# Antibody variants against a bacterial UPF0033 domain-containing protein

The target was a bacterial UPF0033 domain-containing protein: MADITIDVCGEVCPVPVMKTDEALSTMKTGQTLEVIVDYPPSKENVQRLATFRGNKIVEVKEEGEIIKILIEKA

The starting antibody Fv, numbered sequentially along each chain: VH: QVQLVQSGAEVKKPGASVKVSCKAFGYTLTRARIHWVRQAPGQGLEWVGWIDELNGETRYAQKFQGRVTMTRDTSISTAYMELSRLRSDDTAVYYCARLILESKKPKISWGQGTMVTVSS VL: DIQMTQSPSSVSASVGDRVTIACQASQYIDNYLNWYQQRPGKAPQLLIYKASNLASGVPSRFSGSGSGTDFTLTINSLQPEDFATYYCQQRYVYPYTFGGGTKLEIK

In silico complex, binder last:
């Protein structure tokens, strides 16, 4: 279970990336963030942002029309 | 298992509006969108947009922006698509569709289609 | 919008034949490409999702391949029930556009 979950379904670039960055900026090392998106370009862009900031992509799951990205804060 | 039942055929004049309903039976637990797709007689498929069943958020194809409104009533598991300022090239069968998972594999459940005819 | 170009627009084939249908996207769509079968007078049915995965209940004689912009649906050993119209659809960016369709006819 993630420490923080943000649901950015329905949003397109740049909102999912911006909200992910905002959430990560409030988190401490070791905490986990789940980002829920439903727009395929966001899948790559959220991961790219997170890794650019030095965080770890723990898991990416696709279920139905949604994509869940689990990130561990570095 | 999952059934989508749409409202009946409609005949409209140019300039009028039409509202098509799509009632869902037999599912409760998956987050999903109701997509609307149309098909003019003898033509291919055209995506109109979707509505999120739970939160009511919508996304419309740009060509319909300003003329289409999608809504839903969660108490009766029904989605609606309203198209305004109808013109003859809006004549089509309108389908609603929803993704479901069967043994973790996707399937799409489609309504039976609603013929909307726009003529003077 | 991303244009989806299918070829051929129609094909005539016999039961037992192998048929290949092409779909080309005007822009990169990764593997977010679905294939649908539509029999006359019926709603479409999902055959293939994410370019190469069989949807629930779809026979293994159907297969899909491709990524990026070029995609193929293959039907091995045609059966009488396979005579229908086939559509591709990209689901990468809005609007989720369809190809123009390929009608598969007997003989």
């Amino acid at each position: 279970m993630a420490d923080i979950t943000i649901d950015v379904c329905g949003e397109v670039c740049p909102v999912p990336v911006m909200k992910t960055d905002e959430a990560l900026s409030t988190m401490k090392t070791g905490q986990t963030l789940e980002v829920i998106v439903d727009y395929p370009p966001s899948k790559e862009n959220v991961q790219r942002l997170a890794t650019f900031r030095g965080n770890k992509i723990v898991e990416v799951k696709e279920e139905g029309e949604i994509i869940k990205i689990l990130i561990e804060k570095a | 298992q999952v059934q989508l039942v749409q409202s009946g055929a409609e005949v409209k004049k140019p300039g009028a509006s039409v509202k098509v309903s799509c009632k869902a039976f037999g599912y409760t637990l998956t987050r999903a969108r109701i997509h609307w797709v149309r098909q003019a007689p003898g033509q291919g498929l055209e995506w109109v947009g979707w509505i999120d069943e739970l939160n009511g958020e919508t996304r419309y194809a740009q060509k319909f922006q300003g003329r289409v409104t999608m809504t839903r009533d969660t108490s009766i598991s029904t989605a609606y698509m309203e198209l305004s300022r109808l013109r003859s090239d809006d004549t089509a069968v309108y389908y609603c569709a929803r993704l479901i998972l069967e043994s973790k594999k996707p399937k799409i459940s489609w309504g039976q289609g609603t013929m909307v005819t726009v003529s003077s | 919008d991303i244009q989806m170009t299918q070829s051929p627009s129609s094909v005539s084939a016999s039961v037992g034949d192998r048929v290949t249908i092409a779909c080309q996207a005007s822009q990169y769509i990764d593997n977010y490409l679905n294939w649908y079968q539509q029999r006359p007078g019926k709603a479409p049915q999902l055959l293939i999702y994410k370019a190469s995965n069989l949807a629930s209940g779809v026979p293994s004689r159907f297969s899909g391949s491709g990524s990026g912009t070029d995609f193929t649906l293959t039907i091995n050993s045609l059966q009488p029930e396979d005579f229908a119209t086939y559509y591709c659809q990209q689901r990468y960016v809005y609007p989720y556009t369809f190809g123009g369709g390929t009608k598969l006819e007997i003989k």

Every structure here was predicted, and every binding outcome was computed from those structures rather than measured.

## Heavy CDR-H2 and the light-chain loops

Trial 1, heavy R59E, weakened predicted binding relative to the start. In CDR-H2, heavy R59 had hydrogen-bonded to the backbone of target loop residue G10, whereas the glutamate variant could not be placed reliably. Glutamate cannot replace arginine as a hydrogen-bond donor, and its charge may have been unwelcome near target E11.

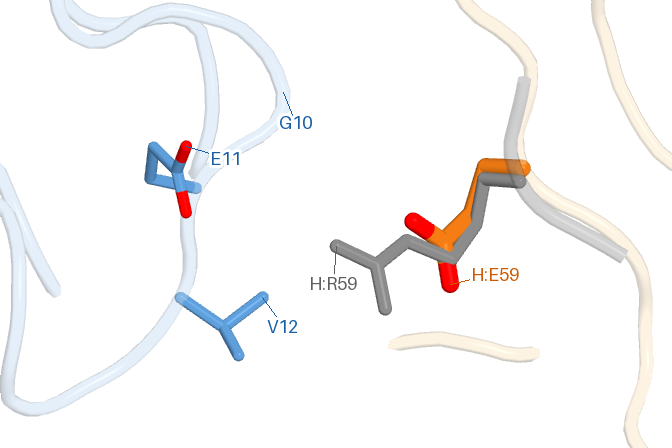
Heavy R59E beside target G10, E11 and V12, with the old side chain gray, the new one orange and target residues blue. Here and below, any dashes link polar atoms that lie close in one sampled model; some don't hold up in repeat predictions, and the text doesn't count them.

Trial 2, light V93I, left predicted binding about the same and was not kept. Valine and isoleucine at this CDR-L3 position both rested against target Y39 and P41. The two are branched and hydrophobic, and the extra carbon apparently added little.

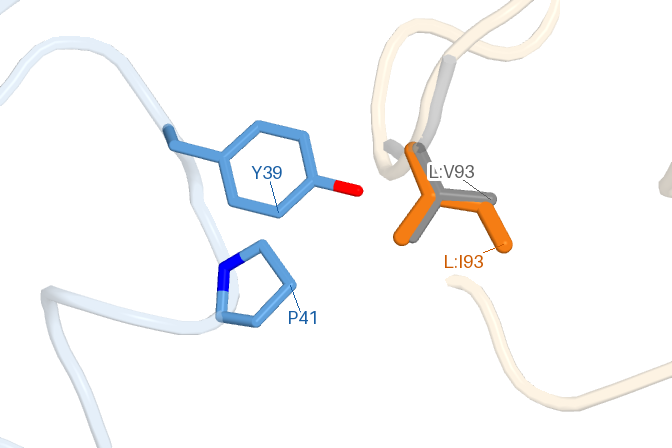
Light V93I with target Y39 and P41.

In trial 3, light Y32V+Y94W underperformed the start by a wide margin in silico. Light Y32, in CDR-L1, had lain against target P40 and hydrogen-bonded to target K43 and E62. Light Y94, in CDR-L3, had touched target V12 and Y39, with a backbone hydrogen bond to the latter. The variant had no dependable binding geometry. Valine lacks tyrosine's reach and hydroxyl, and tryptophan needs more room, so either change could have been responsible.

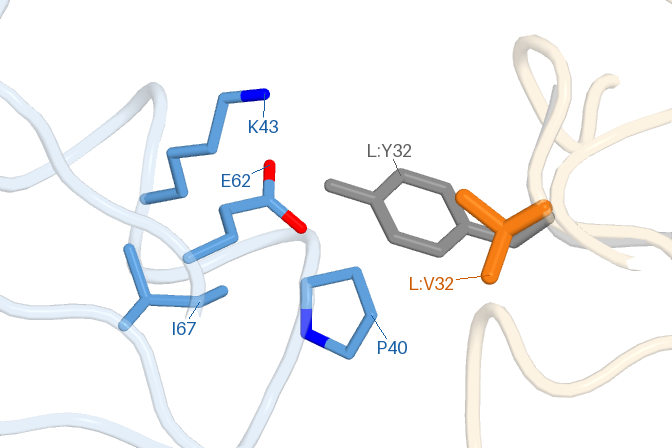
Light Y32V, laid onto the earlier design's pose, with target P40, K43, E62 and I67.

Trial 4, heavy E57Q, gave a better predicted binder, which became the best design so far. The CDR-H2 glutamate had only grazed target C9 and G10. Glutamine settled against G10 and hydrogen-bonded to its backbone. A neutral side chain probably approached this loop more easily than an acid, given the neighbouring target E11.

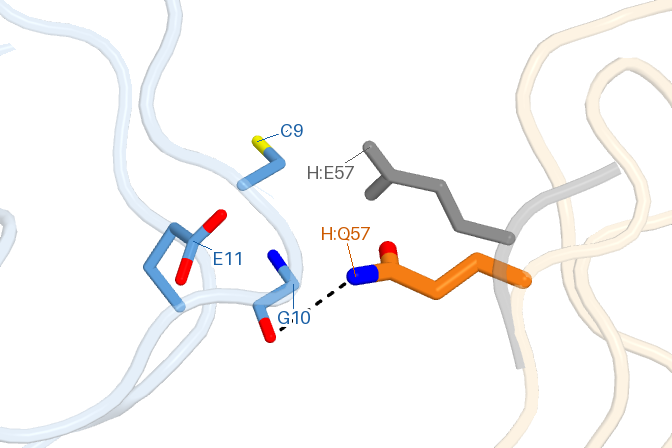
Heavy E57Q with target C9, G10 and E11.

## Around target P40 and the G10 loop

With light Y32V+Y92F, trial 5 had much weaker predicted binding than the best design so far. Light Y32 had supplied packing against target P40 and E62 and hydrogen bonds to target K43 and E62, while light Y92 in CDR-L3 had covered the target's helical P40 and P41. The new complex was too uncertain to interpret. Light Y32V was a suspect shared with trial 3, but it was never tried alone.

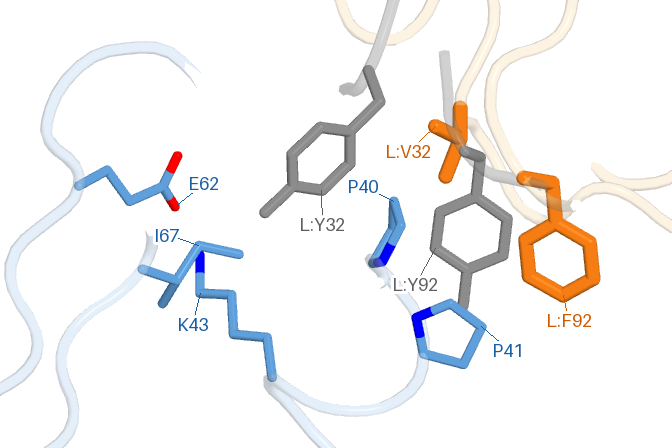
Light Y32V+Y92F with target P40, P41, K43, E62 and I67.

Trial 6, heavy R31Y+Q57G, produced a far poorer predicted binder. In CDR-H1, heavy R31 had formed a salt bridge with target D7 and leaned on target C9 and I66. Tyrosine retained only the I66 contact. Glycine at heavy 57 lost the hold on target G10, and the antibody shifted on the target. Either loss, or both together, could have explained the result.

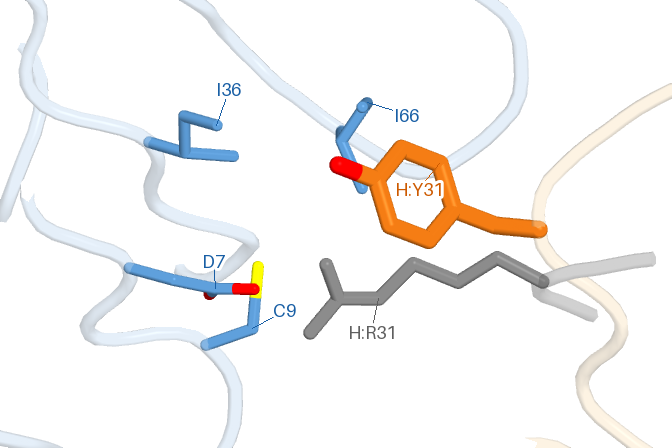
Heavy R31Y with target D7, C9, I36 and I66.

Heavy Q57E+light R91Y, in trial 7, underperformed in silico. Heavy 57 went back to merely brushing target C9 and G10. In CDR-L3, light R91 gave up its salt bridge with target E65 for a tyrosine that scarcely reached target P40. Trial 4 had already ranked glutamate below glutamine at heavy 57, so any separate cost of the light-chain change remained unknown.

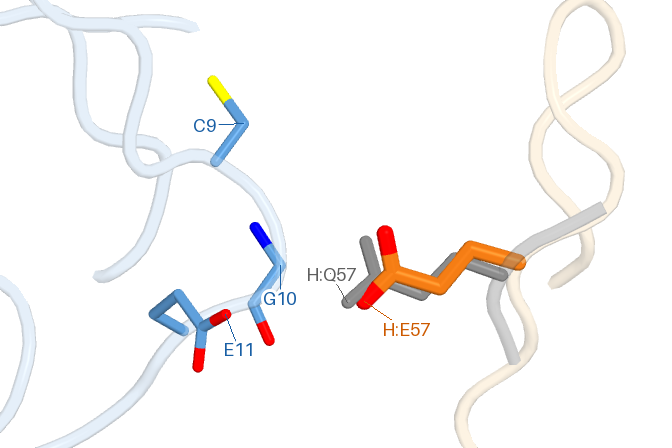
Heavy Q57E with target C9, G10 and E11.

Predicted binding was much weaker in trial 8, light Y92V. Valine still met target P40 and P41, but contacts changed elsewhere. Light Y32 lost its hydrogen bond to target K43, and heavy Q57 lost its packing on target G10 while gaining a hydrogen bond to the backbone of target C9. Aromatic rings stack well on prolines, and the smaller valine may have supported the surrounding interface less well.

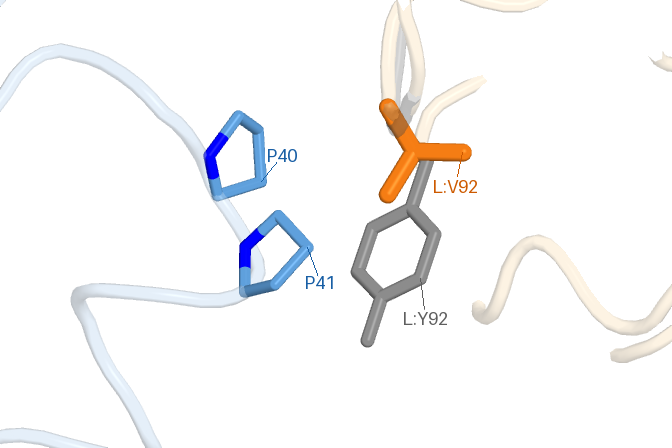
Light Y92V with target P40 and P41.

Trial 9, heavy Q57M, performed on a par with the best design so far in silico, and glutamine stayed. Methionine lay against target G10 without the hydrogen bond. This suggested that the gain in trial 4 owed more to packing, or to removing a negative charge, than to that bond.

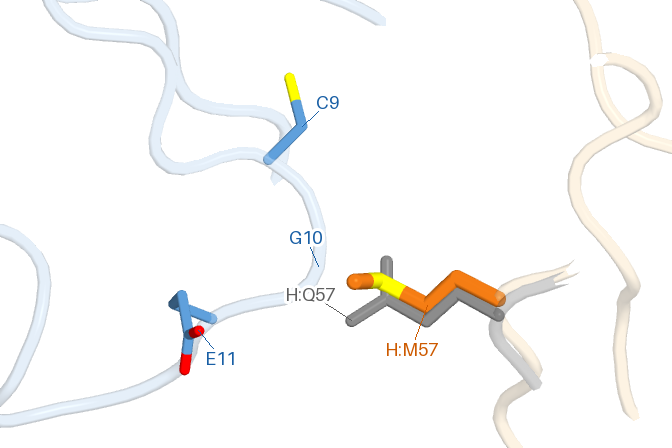
Heavy Q57M with target C9, G10 and E11.

## Heavy CDR-H1 and its neighbours

Trial 10, heavy L29K, made predicted binding much stronger and was carried forward with heavy E57Q. Neither leucine nor lysine at this CDR-H1 position touched the target consistently, so direct contacts did not explain the gain. Elsewhere, heavy L101 in CDR-H3 gained a backbone-to-backbone hydrogen bond with target E65 and packing against target I66, and heavy R59 reached target V12. Heavy R31 and R33 lost their packing on target C9 and D38 respectively, and heavy H35 lost its hydrogen bond to target E65. The change may have acted indirectly, by altering how the heavy-chain loops sat.

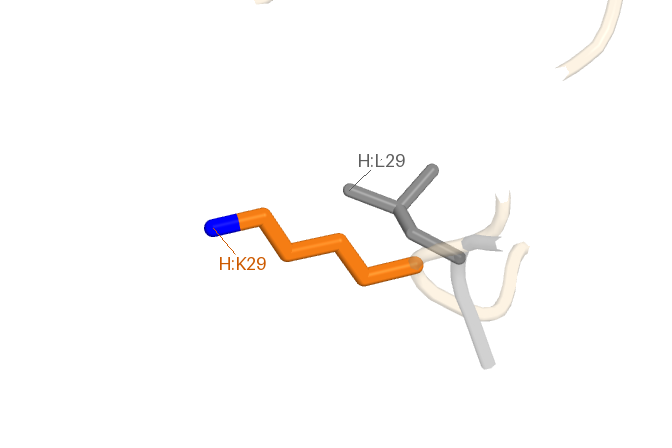
Heavy L29K, with no target residue close enough to be drawn.

In trial 11, heavy R33Y+L99I outperformed the best design so far in silico, and both changes were kept. Heavy R33 had formed a salt bridge with target D38. Tyrosine instead packed against D38 and hydrogen-bonded both to it and to the backbone of target G10. In CDR-H3, isoleucine at heavy 99 touched target E65, as leucine had. Heavy L101 also gained packing on target C9, and light Y32 on target E62, while heavy R59 left target V12. A tyrosine linking separate target loops was a plausible benefit, but neither change was tested alone.

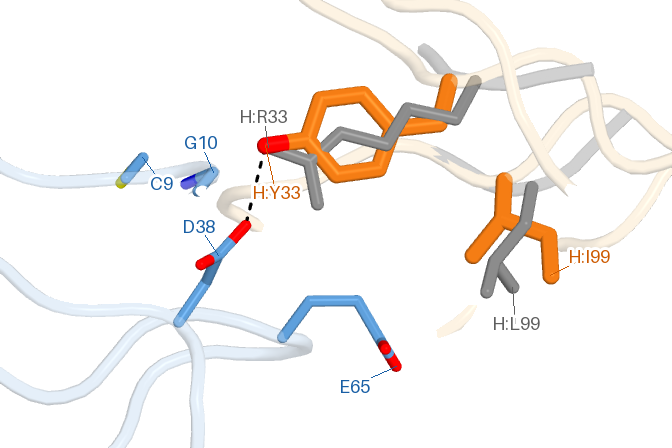
Heavy R33Y+L99I with target C9, G10, D38 and E65.

Trial 12, heavy R31M, was a much poorer predicted binder. The arginine had paired with target D7, and with methionine no convincing arrangement of the complex emerged. Methionine is long and flexible but uncharged, which pointed to the salt bridge as the important feature. The tyrosine in trial 6 fitted the same reading.

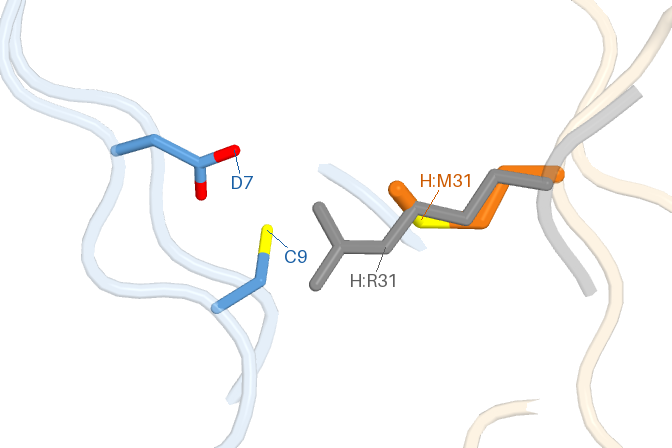
Heavy R31M, laid onto the earlier design's pose, with target D7 and C9.

## CDR-H3 and CDR-L3

Heavy E102F sharply weakened predicted binding in trial 13. The CDR-H3 glutamate had formed a salt bridge with target K68 and rested on target I66, although it also sat near the like-charged target E63. With phenylalanine, the antibody's position became uncertain. The salt bridge may have outweighed the repulsion, or the ring may have been too bulky.

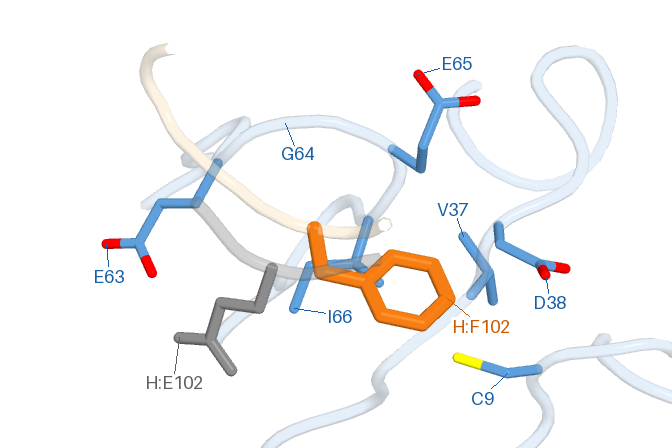
Heavy E102F, laid onto the earlier design's pose, with target residues including E63, G64, E65 and I66.

Trial 14, heavy I99E, greatly underperformed in silico. Like isoleucine, glutamate touched target E65, but it now put one negative charge beside another. The antibody moved, and the packing of heavy L101 on target C9 and of light Y32 on target E62 disappeared. Repulsion was the likely cause, since uncharged leucine and isoleucine had both been accommodated here.

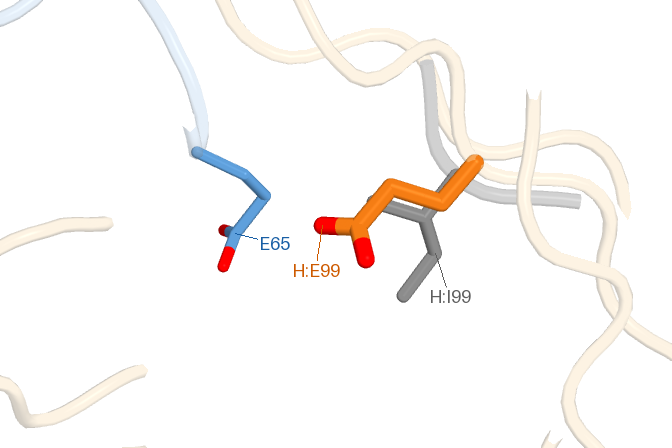
Heavy I99E with target E65.

Trial 15, light Y92R, yielded a far poorer predicted binder. Tyrosine had covered target P40 and P41, whereas the arginine variant gave no trustworthy model of the complex. Together with valine in trial 8, this suggested that the prolines preferred a broad ring to either a small hydrophobic group or a long charged one.

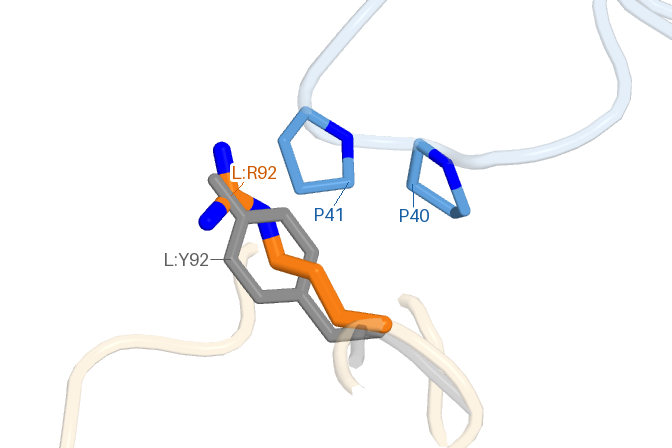
Light Y92R, laid onto the earlier design's pose, with target P40 and P41.

## The whole interface

The best design overall came from trial 11 and carried heavy L29K+R33Y+E57Q+L99I, with the light chain unchanged. Its interface was modelled with confidence, and its predicted binding was far stronger than that of the start.

Its sequence: VH: QVQLVQSGAEVKKPGASVKVSCKAFGYTKTRAYIHWVRQAPGQGLEWVGWIDELNGQTRYAQKFQGRVTMTRDTSISTAYMELSRLRSDDTAVYYCARIILESKKPKISWGQGTMVTVSS VL: DIQMTQSPSSVSASVGDRVTIACQASQYIDNYLNWYQQRPGKAPQLLIYKASNLASGVPSRFSGSGSGTDFTLTINSLQPEDFATYYCQQRYVYPYTFGGGTKLEIK

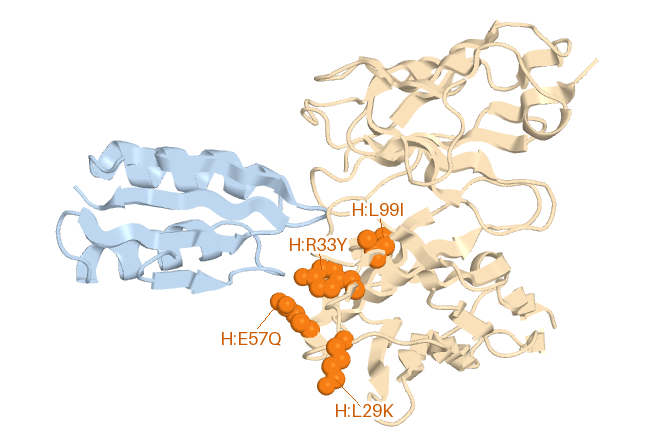
The final complex, with the target pale blue, the antibody pale orange and the side chains that differ from the start as orange spheres.

On the heavy chain, the predictions favored complementary charges, with arginine at 31 facing target D7 and glutamate at 102 facing target K68. Around target G10 they favored arginine at heavy 59 and a neutral side chain able to pack, glutamine or methionine, at heavy 57. Tyrosine at heavy 33 and isoleucine at heavy 99 were favored as a pair, beside target D38 and E65. Lysine at heavy 29 was strongly preferred to leucine despite having no lasting target contact.

On the light chain, the predictions favored keeping tyrosine at 92 against target P40 and P41, and accepted valine or isoleucine at 93. Light Y32, R91 and Y94 also looked worth keeping, although that evidence came only from paired changes. The predictions argued against glutamate at heavy 57, 59 or 99, against swapping the salt bridges at heavy 31 and 102 for hydrophobic groups, and against replacing the ring at light 92 with a small or charged side chain.